Interviewer: The target is an EVE domain-containing protein from Candidatus Saccharibacteria bacterium: MEYWLVKADPETDYSIDDLKRDKHTVWDGVHNFAAIGHIKRMNPGDFVYIYHSQKAKSIVGMAEVSGNPFENHDDPRPSWAVELTFVKKTRPVTLQDIKNEPICADWQLVRNSRLSVMPVPRSVNTWLEQQTAESD

The starting minibinder is: QPLDPNSPESRERARRRHQRRIALLRRQGKLAKYLRYFRRYQRFIRRNGTEQATPEELDELFGDDEDFSHETIDALYYLVNQ

In silico complex, binder last:
Amino acid sequence: MEYWLVKADPETDYSIDDLKRDKHTVWDGVHNFAAIGHIKRMNPGDFVYIYHSQKAKSIVGMAEVSGNPFENHDDPRPSWAVELTFVKKTRPVTLQDIKNEPICADWQLVRNSRLSVMPVPRSVNTWLEQQTAESD
Amino acid sequence: QPLDPNSPESRERARRRHQRRIALLRRQGKLAKYLRYFRRYQRFIRRNGTEQATPEELDELFGDDEDFSHETIDALYYLVNQ
């Protein structure tokens, strides 16, 4: 079981509230080759953190991979997609919180601001679970 | 129920997403600037013989402007190929 992160701009693309309303969605429109490579490695049952880009710059919820990744044949450029199913909204974990955390220092979210799909290393996920649990 | 990524509905959803992003760029007064960046981007991929820049290469080219992202490039591809 693996953990992933995907980015969307809530104003122009898709929000955690849209995902909650819809329950299921196809996460599509991914053309960057590195991001495609990550989508292709996803398996049903993997978890995905939803990150709101642009102004929000925060992890705001979770989804589950609910189907095998597939190629989008109708896109004029190489594109892959995957079905995601809503799991929960979480308290926001901001990019600044993540940048201040030494466990996250080598994570692609910190090192590569333009990557829109990435794995979450085990140690980072352990920290994220603590941050999103709403416990004190 | 079952989602069909190749359906007309999926293509319409993508089209609307691109239109919303272009409308936002116009509202922000950024469209002309980002069309110039897009032409610079296209020159870069042509000169380097690649289909697209890596995230690291985009960061090197446009690092001061995080809003000029792959998602913005995708919307600009849509706009110029209408």

Designer: All structures and binding changes here are computed predictions, not laboratory measurements.

Interviewer: The first round swaps F62->W in binder helix 3, where the backbone hydrogen-bonds to target R114. How does this variant bind compared with the start?

Designer: It is predicted to bind more weakly, with no reliable placement on the target. A backbone bond doesn't explain that, though the larger ring may fit poorly. The start remains the parent sequence.

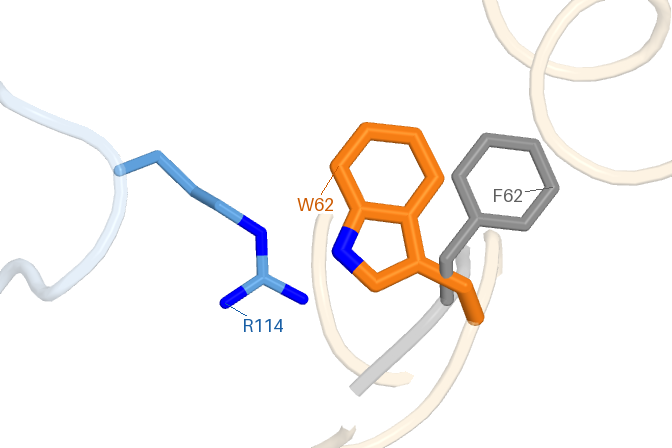
F62->W beside target R114, with the old side chain gray, the new one orange and target residues blue. Dashes in these pictures mark polar contacts in a single prediction; the text follows the consensus of the predictions, so the two can differ.

Interviewer: Binder R17, in helix 1, rests against target D13 and forms a salt bridge with D28. What happens with R17->Y?

Designer: Predicted binding deteriorates, and no clear binding mode emerges. Tyrosine lacks the positive charge that probably suits those aspartates, so R17 stays.

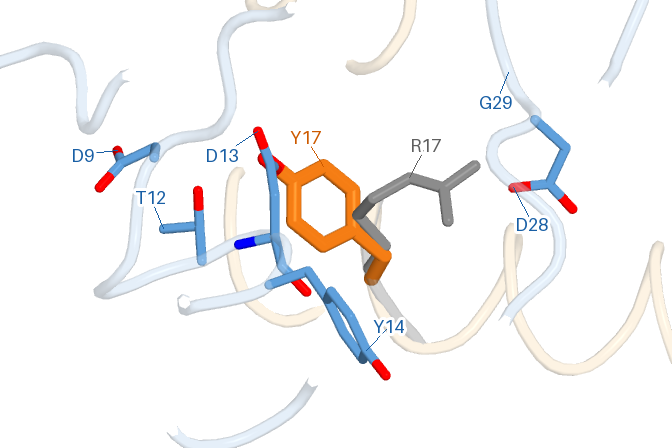
R17->Y laid onto the earlier design's pose, near target T12, D13 and D28.

Interviewer: Does L24->F, at a helix 1 position touching target E11 and T12, improve binding?

Designer: No, modelled binding declines, and the binder's placement becomes uncertain. The ring may be too bulky against this target loop. Leucine is kept.

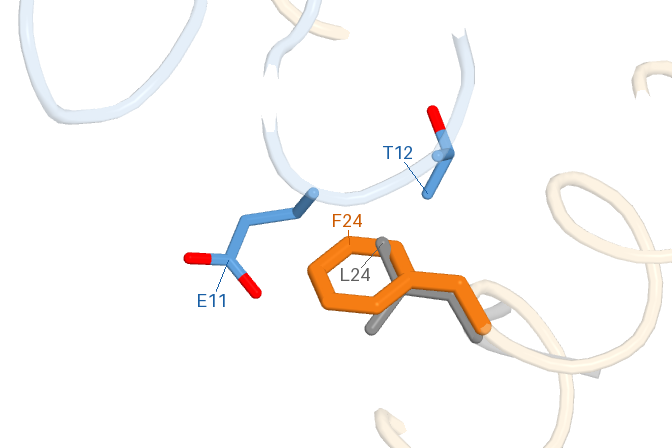
L24->F beside target E11 and T12.

Interviewer: Binder P55, in helix 3, lies against target N32, N112, R114 and L115. Does P55->L enhance affinity?

Designer: Yes, predicted affinity is greatly enhanced, and this becomes the parent sequence. Leucine touches target R114 and L115, while some polar links disappear, including binder E56 to target N112. It may fit the nonpolar parts of that patch better, or removing proline may benefit the helix.

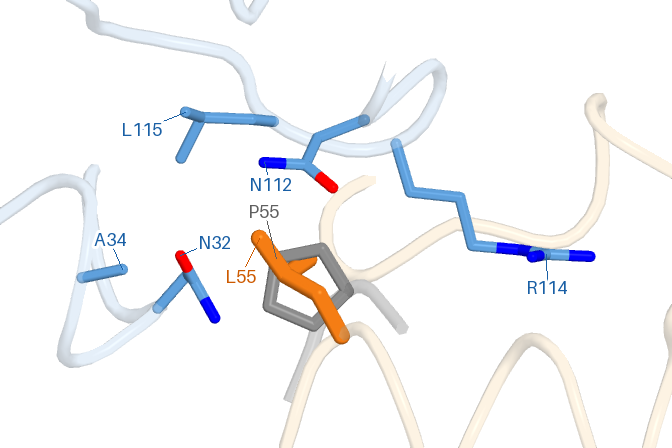
P55->L among target N32, N112, R114 and L115.

Interviewer: Does F62->K, at the helix 3 position whose backbone bonds to target R114, hurt binding?

Designer: Yes, it badly hurts predicted binding, leaving no dependable arrangement of the complex, and is dropped. Lysine might repel R114 or, like tryptophan, disturb local structure that phenylalanine supports.

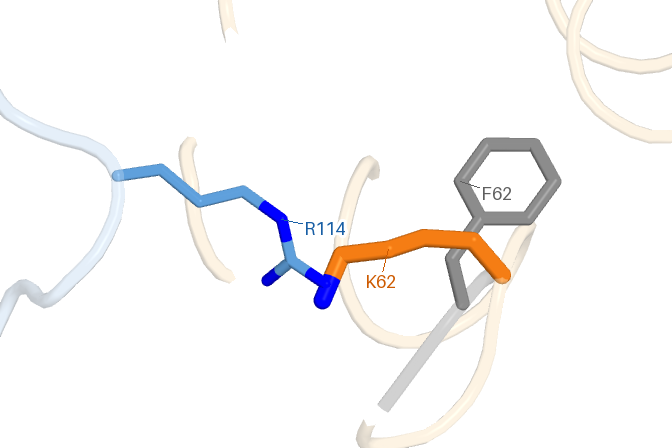
F62->K laid onto the earlier design's pose, beside target R114.

Interviewer: Binder E71, in helix 4, hydrogen-bonds to target S116. How does E71->S compare with the parent sequence?

Designer: It is expected to bind more weakly. Serine makes no lasting target contact, probably because it is too short, and binder R21 stops leaning on target T12. Glutamate stays.

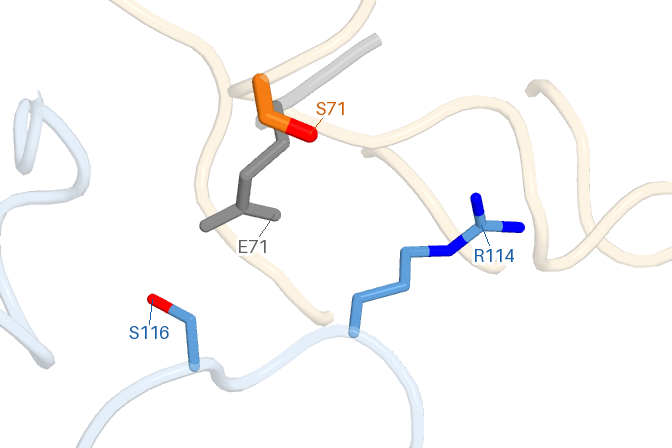
E71->S near target R114 and S116.

Interviewer: What happens with L55->K, replacing the binder leucine against target R114 and L115?

Designer: Computed binding deteriorates sharply, with no trustworthy placement, so leucine remains. A positive charge is probably unwelcome so close to R114.

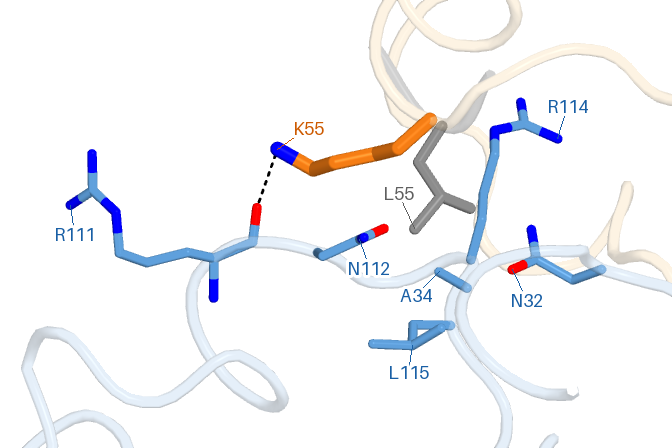
L55->K among target R111, N112, R114 and L115.

Interviewer: Does L55->F, putting a ring against that same target pair, improve binding?

Designer: No, predicted binding is on a par. Phenylalanine keeps both contacts and also reaches target N32, A34 and N112. The site apparently has room for it, but touching more residues brings no clear gain. The parent sequence stands.

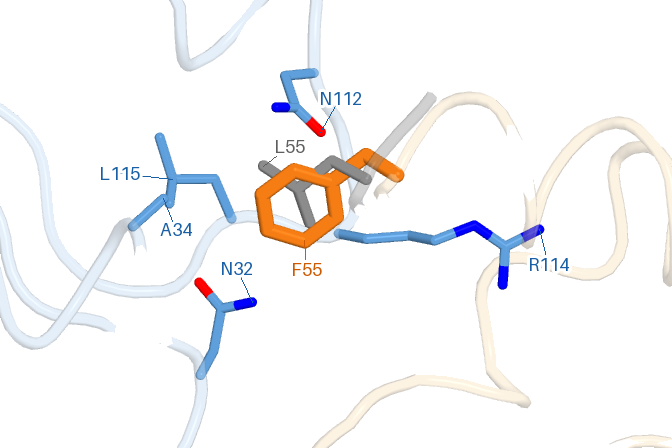
L55->F among target N32, A34, N112, R114 and L115.

Interviewer: L3, in the binder's opening loop, touches target T25 and V26. Does L3->Y enhance affinity?

Designer: No, modelled affinity is comparable, and the swap isn't kept. Tyrosine stays against target V26 and trades the T25 contact for a hydrogen bond to D28, perhaps an even exchange.

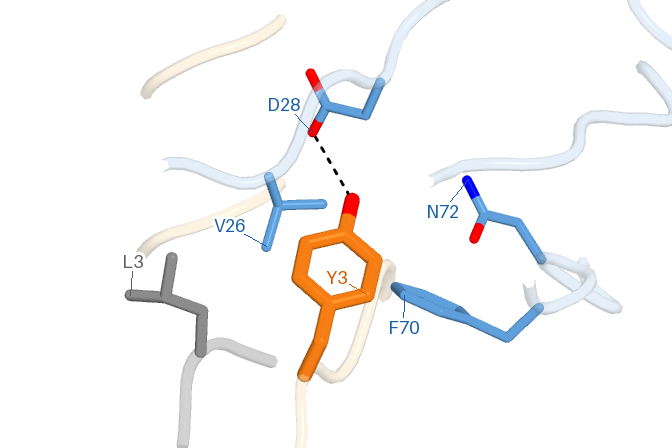
L3->Y near target V26, D28 and F70, with the old binder laid onto the new pose.

Interviewer: Does L55->T, putting a small polar residue against target R114 and L115, hurt binding?

Designer: No, predicted binding is essentially unchanged. Threonine touches target N112 and R114 and hydrogen-bonds to N112, which may make up for losing L115. This position evidently needn't be strictly hydrophobic, though leucine is retained.

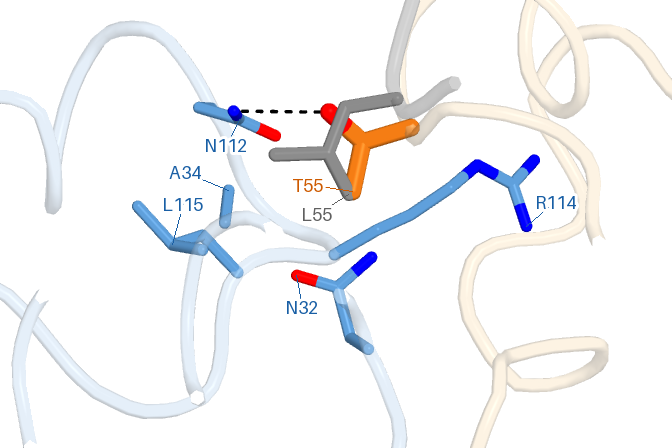
L55->T beside target N112, R114 and L115.

Interviewer: R17->L removes the binder arginine that touches target D13 and pairs with D28. How does that variant bind?

Designer: Far more weakly than the parent sequence, by prediction, so it is discarded. Leucine still touches D13 but cannot form a salt bridge. Binder R13 picks up target D28, apparently without compensating, while binder R11 loses its bridge to target D74.

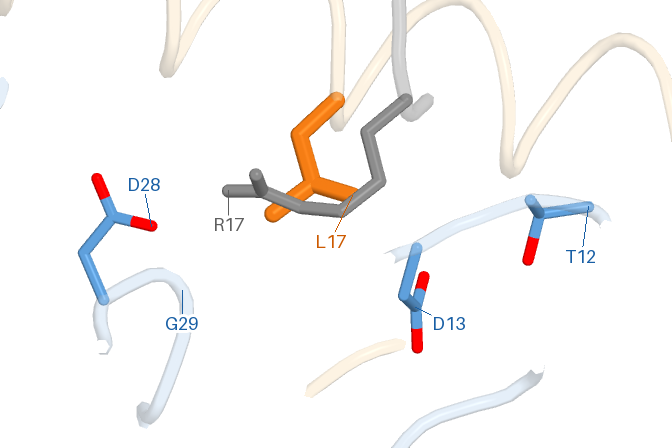
R17->L near target T12, D13 and D28.

Interviewer: And what happens with R17->F, beside those same target aspartates?

Designer: Expected binding deteriorates severely, and the binder finds no convincing position. Arginine stays. With tyrosine, leucine and phenylalanine all falling short, charge seems to matter more here than bulk.

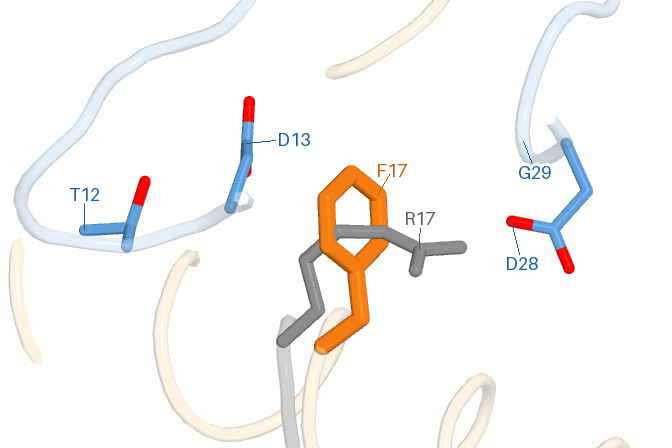
R17->F near target D13, D28 and G29.

Interviewer: Binder loop residue N6 rests on target D74 and hydrogen-bonds to its backbone. Does N6->E improve binding?

Designer: No, computed binding is about level, so N6 remains. Glutamate still touches target D74 and bonds to the backbone of neighbouring H73 instead, which probably serves equally well.

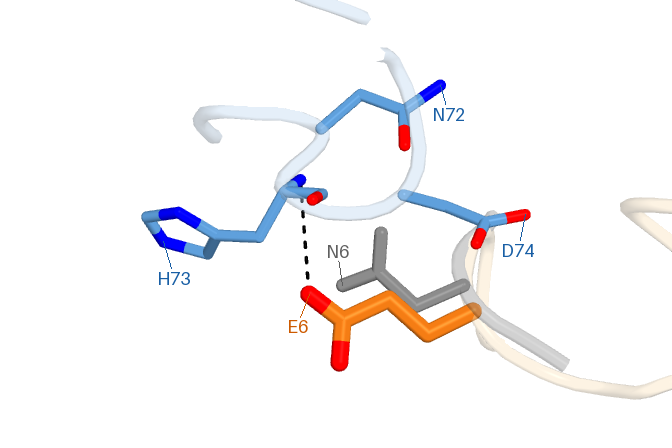
N6->E beside target N72, H73 and D74.

Interviewer: Binder Q52, in the loop before helix 3, sits against target N32 and F33, hydrogen-bonding to N32 and the backbones of H31 and F33. Does Q52->M enhance affinity?

Designer: No, predicted affinity is greatly diminished. Methionine touches all three residues but makes none of those bonds. Glutamine's amide, which both donates and accepts hydrogen bonds, is probably what this loop needs, and it stays.

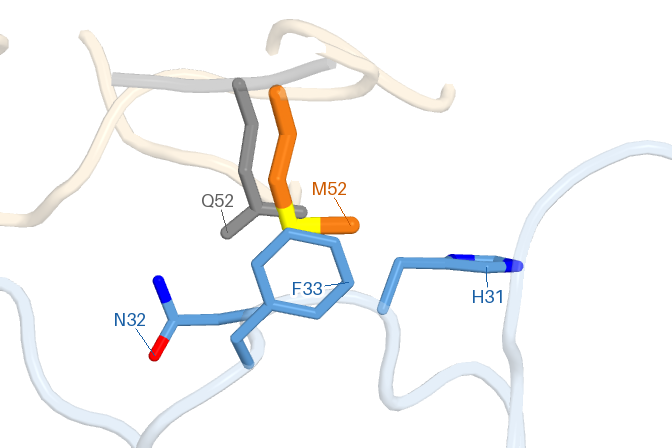
Q52->M against target H31, N32 and F33.

Interviewer: Binder D59, in helix 3, forms a salt bridge with target R114. Does D59->R hurt?

Designer: Yes, modelled binding suffers heavily, and the complex has no well-defined arrangement. The charge reversal likely turns attraction into repulsion. Aspartate is kept.

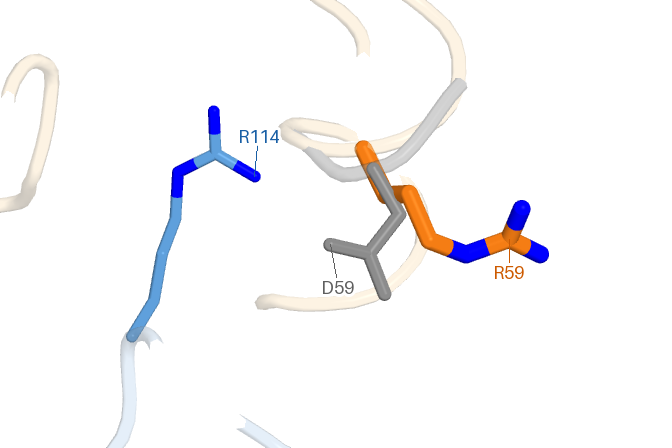
D59->R beside target R114.

Interviewer: How does L55->Q, at the binder's contact with target R114 and L115, compare with the parent sequence?

Designer: It is predicted to bind more weakly and is set aside. Glutamine touches only target N112, and binder Q52 loses its hydrogen bonds to target H31 and N32. Unlike compact threonine, this longer polar side chain may unsettle the neighbouring contacts.

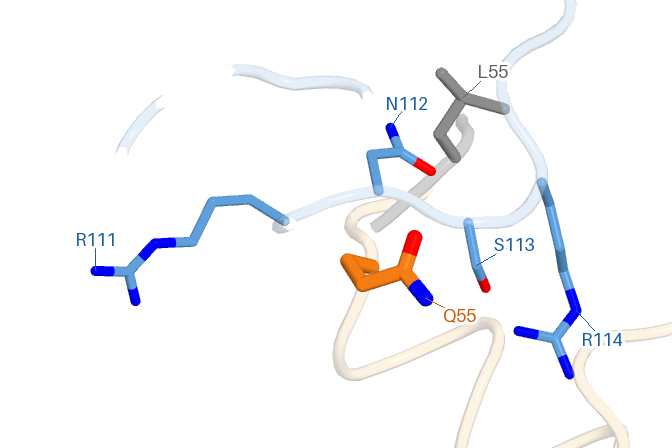
L55->Q near target N112 and R114, with the old binder laid onto the new pose.

Interviewer: P5, in the binder's opening loop, lies against target F70. What happens with P5->Y?

Designer: Predicted binding improves greatly, making this the parent sequence. Tyrosine touches both target V26 and F70, probably covering that hydrophobic patch more fully. Salt bridges also shift: binder R17 moves from target D28 to D13, and binder R21 from target D13 to D9.

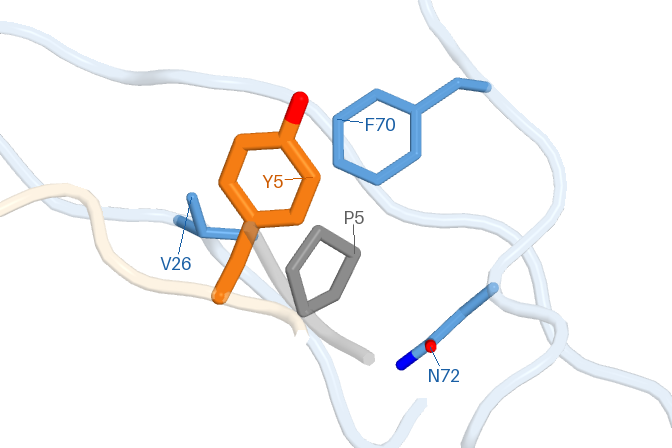
P5->Y beside target V26, F70 and N72.

Interviewer: Binder R11, in helix 1, rests against target D74 and forms a salt bridge with it. Does R11->L improve binding?

Designer: Yes, computed binding improves, and the swap joins the parent sequence. Leucine only grazes target D74, D75 and P76, so its own contacts don't explain the gain. The opening loop may settle better, since binder Q1 and P2 now touch target F70, and Q1 hydrogen-bonds to target D74.

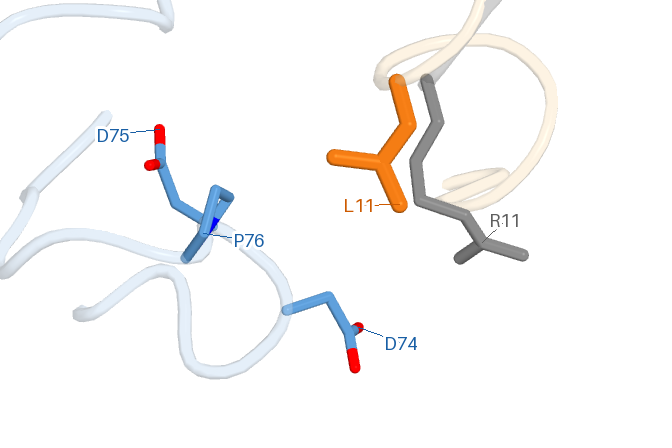
R11->L near target D74, D75 and P76.

Interviewer: Binder F68, in the loop before helix 4, hydrogen-bonds through its backbone to target R114. Does F68->M enhance affinity?

Designer: No, expected affinity is comparable, so F68 stays. Methionine preserves the backbone bond, which probably explains the tolerance.

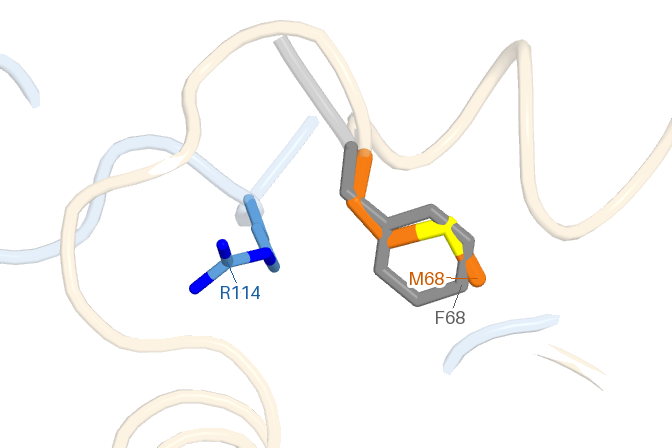
F68->M beside target R114.

Interviewer: Which design is best overall?

Designer: The one carrying P55->L, P5->Y and R11->L, predicted to bind far better than the start: QPLDYNSPESLERARRRHQRRIALLRRQGKLAKYLRYFRRYQRFIRRNGTEQATLEELDELFGDDEDFSHETIDALYYLVNQ

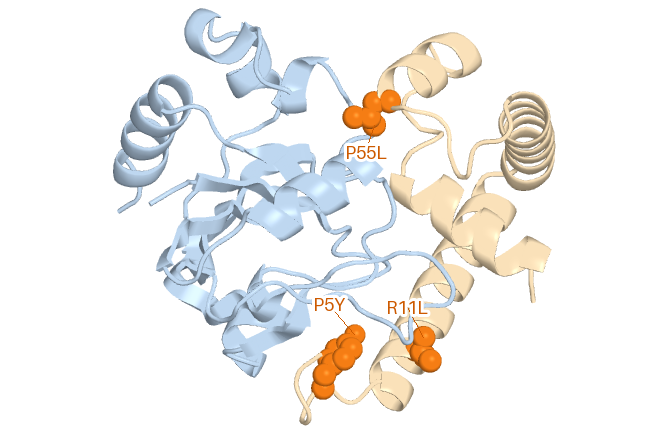
The whole final complex, with the target pale blue, the binder pale orange and side chains that differ from the start as orange spheres.

Interviewer: What does this target want from a binder?

Designer: The predictions favor tyrosine at binder position 5, covering target V26 and F70, and leucine at 55, against target R114 and L115, where phenylalanine or threonine does about as well. At binder position 11 they prefer leucine to arginine, despite the lost salt bridge.

They also favor keeping the binder's polar anchors: positive R17 by the target's aspartates, negative D59 by target R114, the Q52 amide along target H31 to F33, and E71 with its reach for hydrogen bonds. They argue against hydrophobic or aromatic replacements at binder position 17, positive charges at 55, 59 or 62, proline or glutamine at 55, and bulkier residues in place of L24 or F62.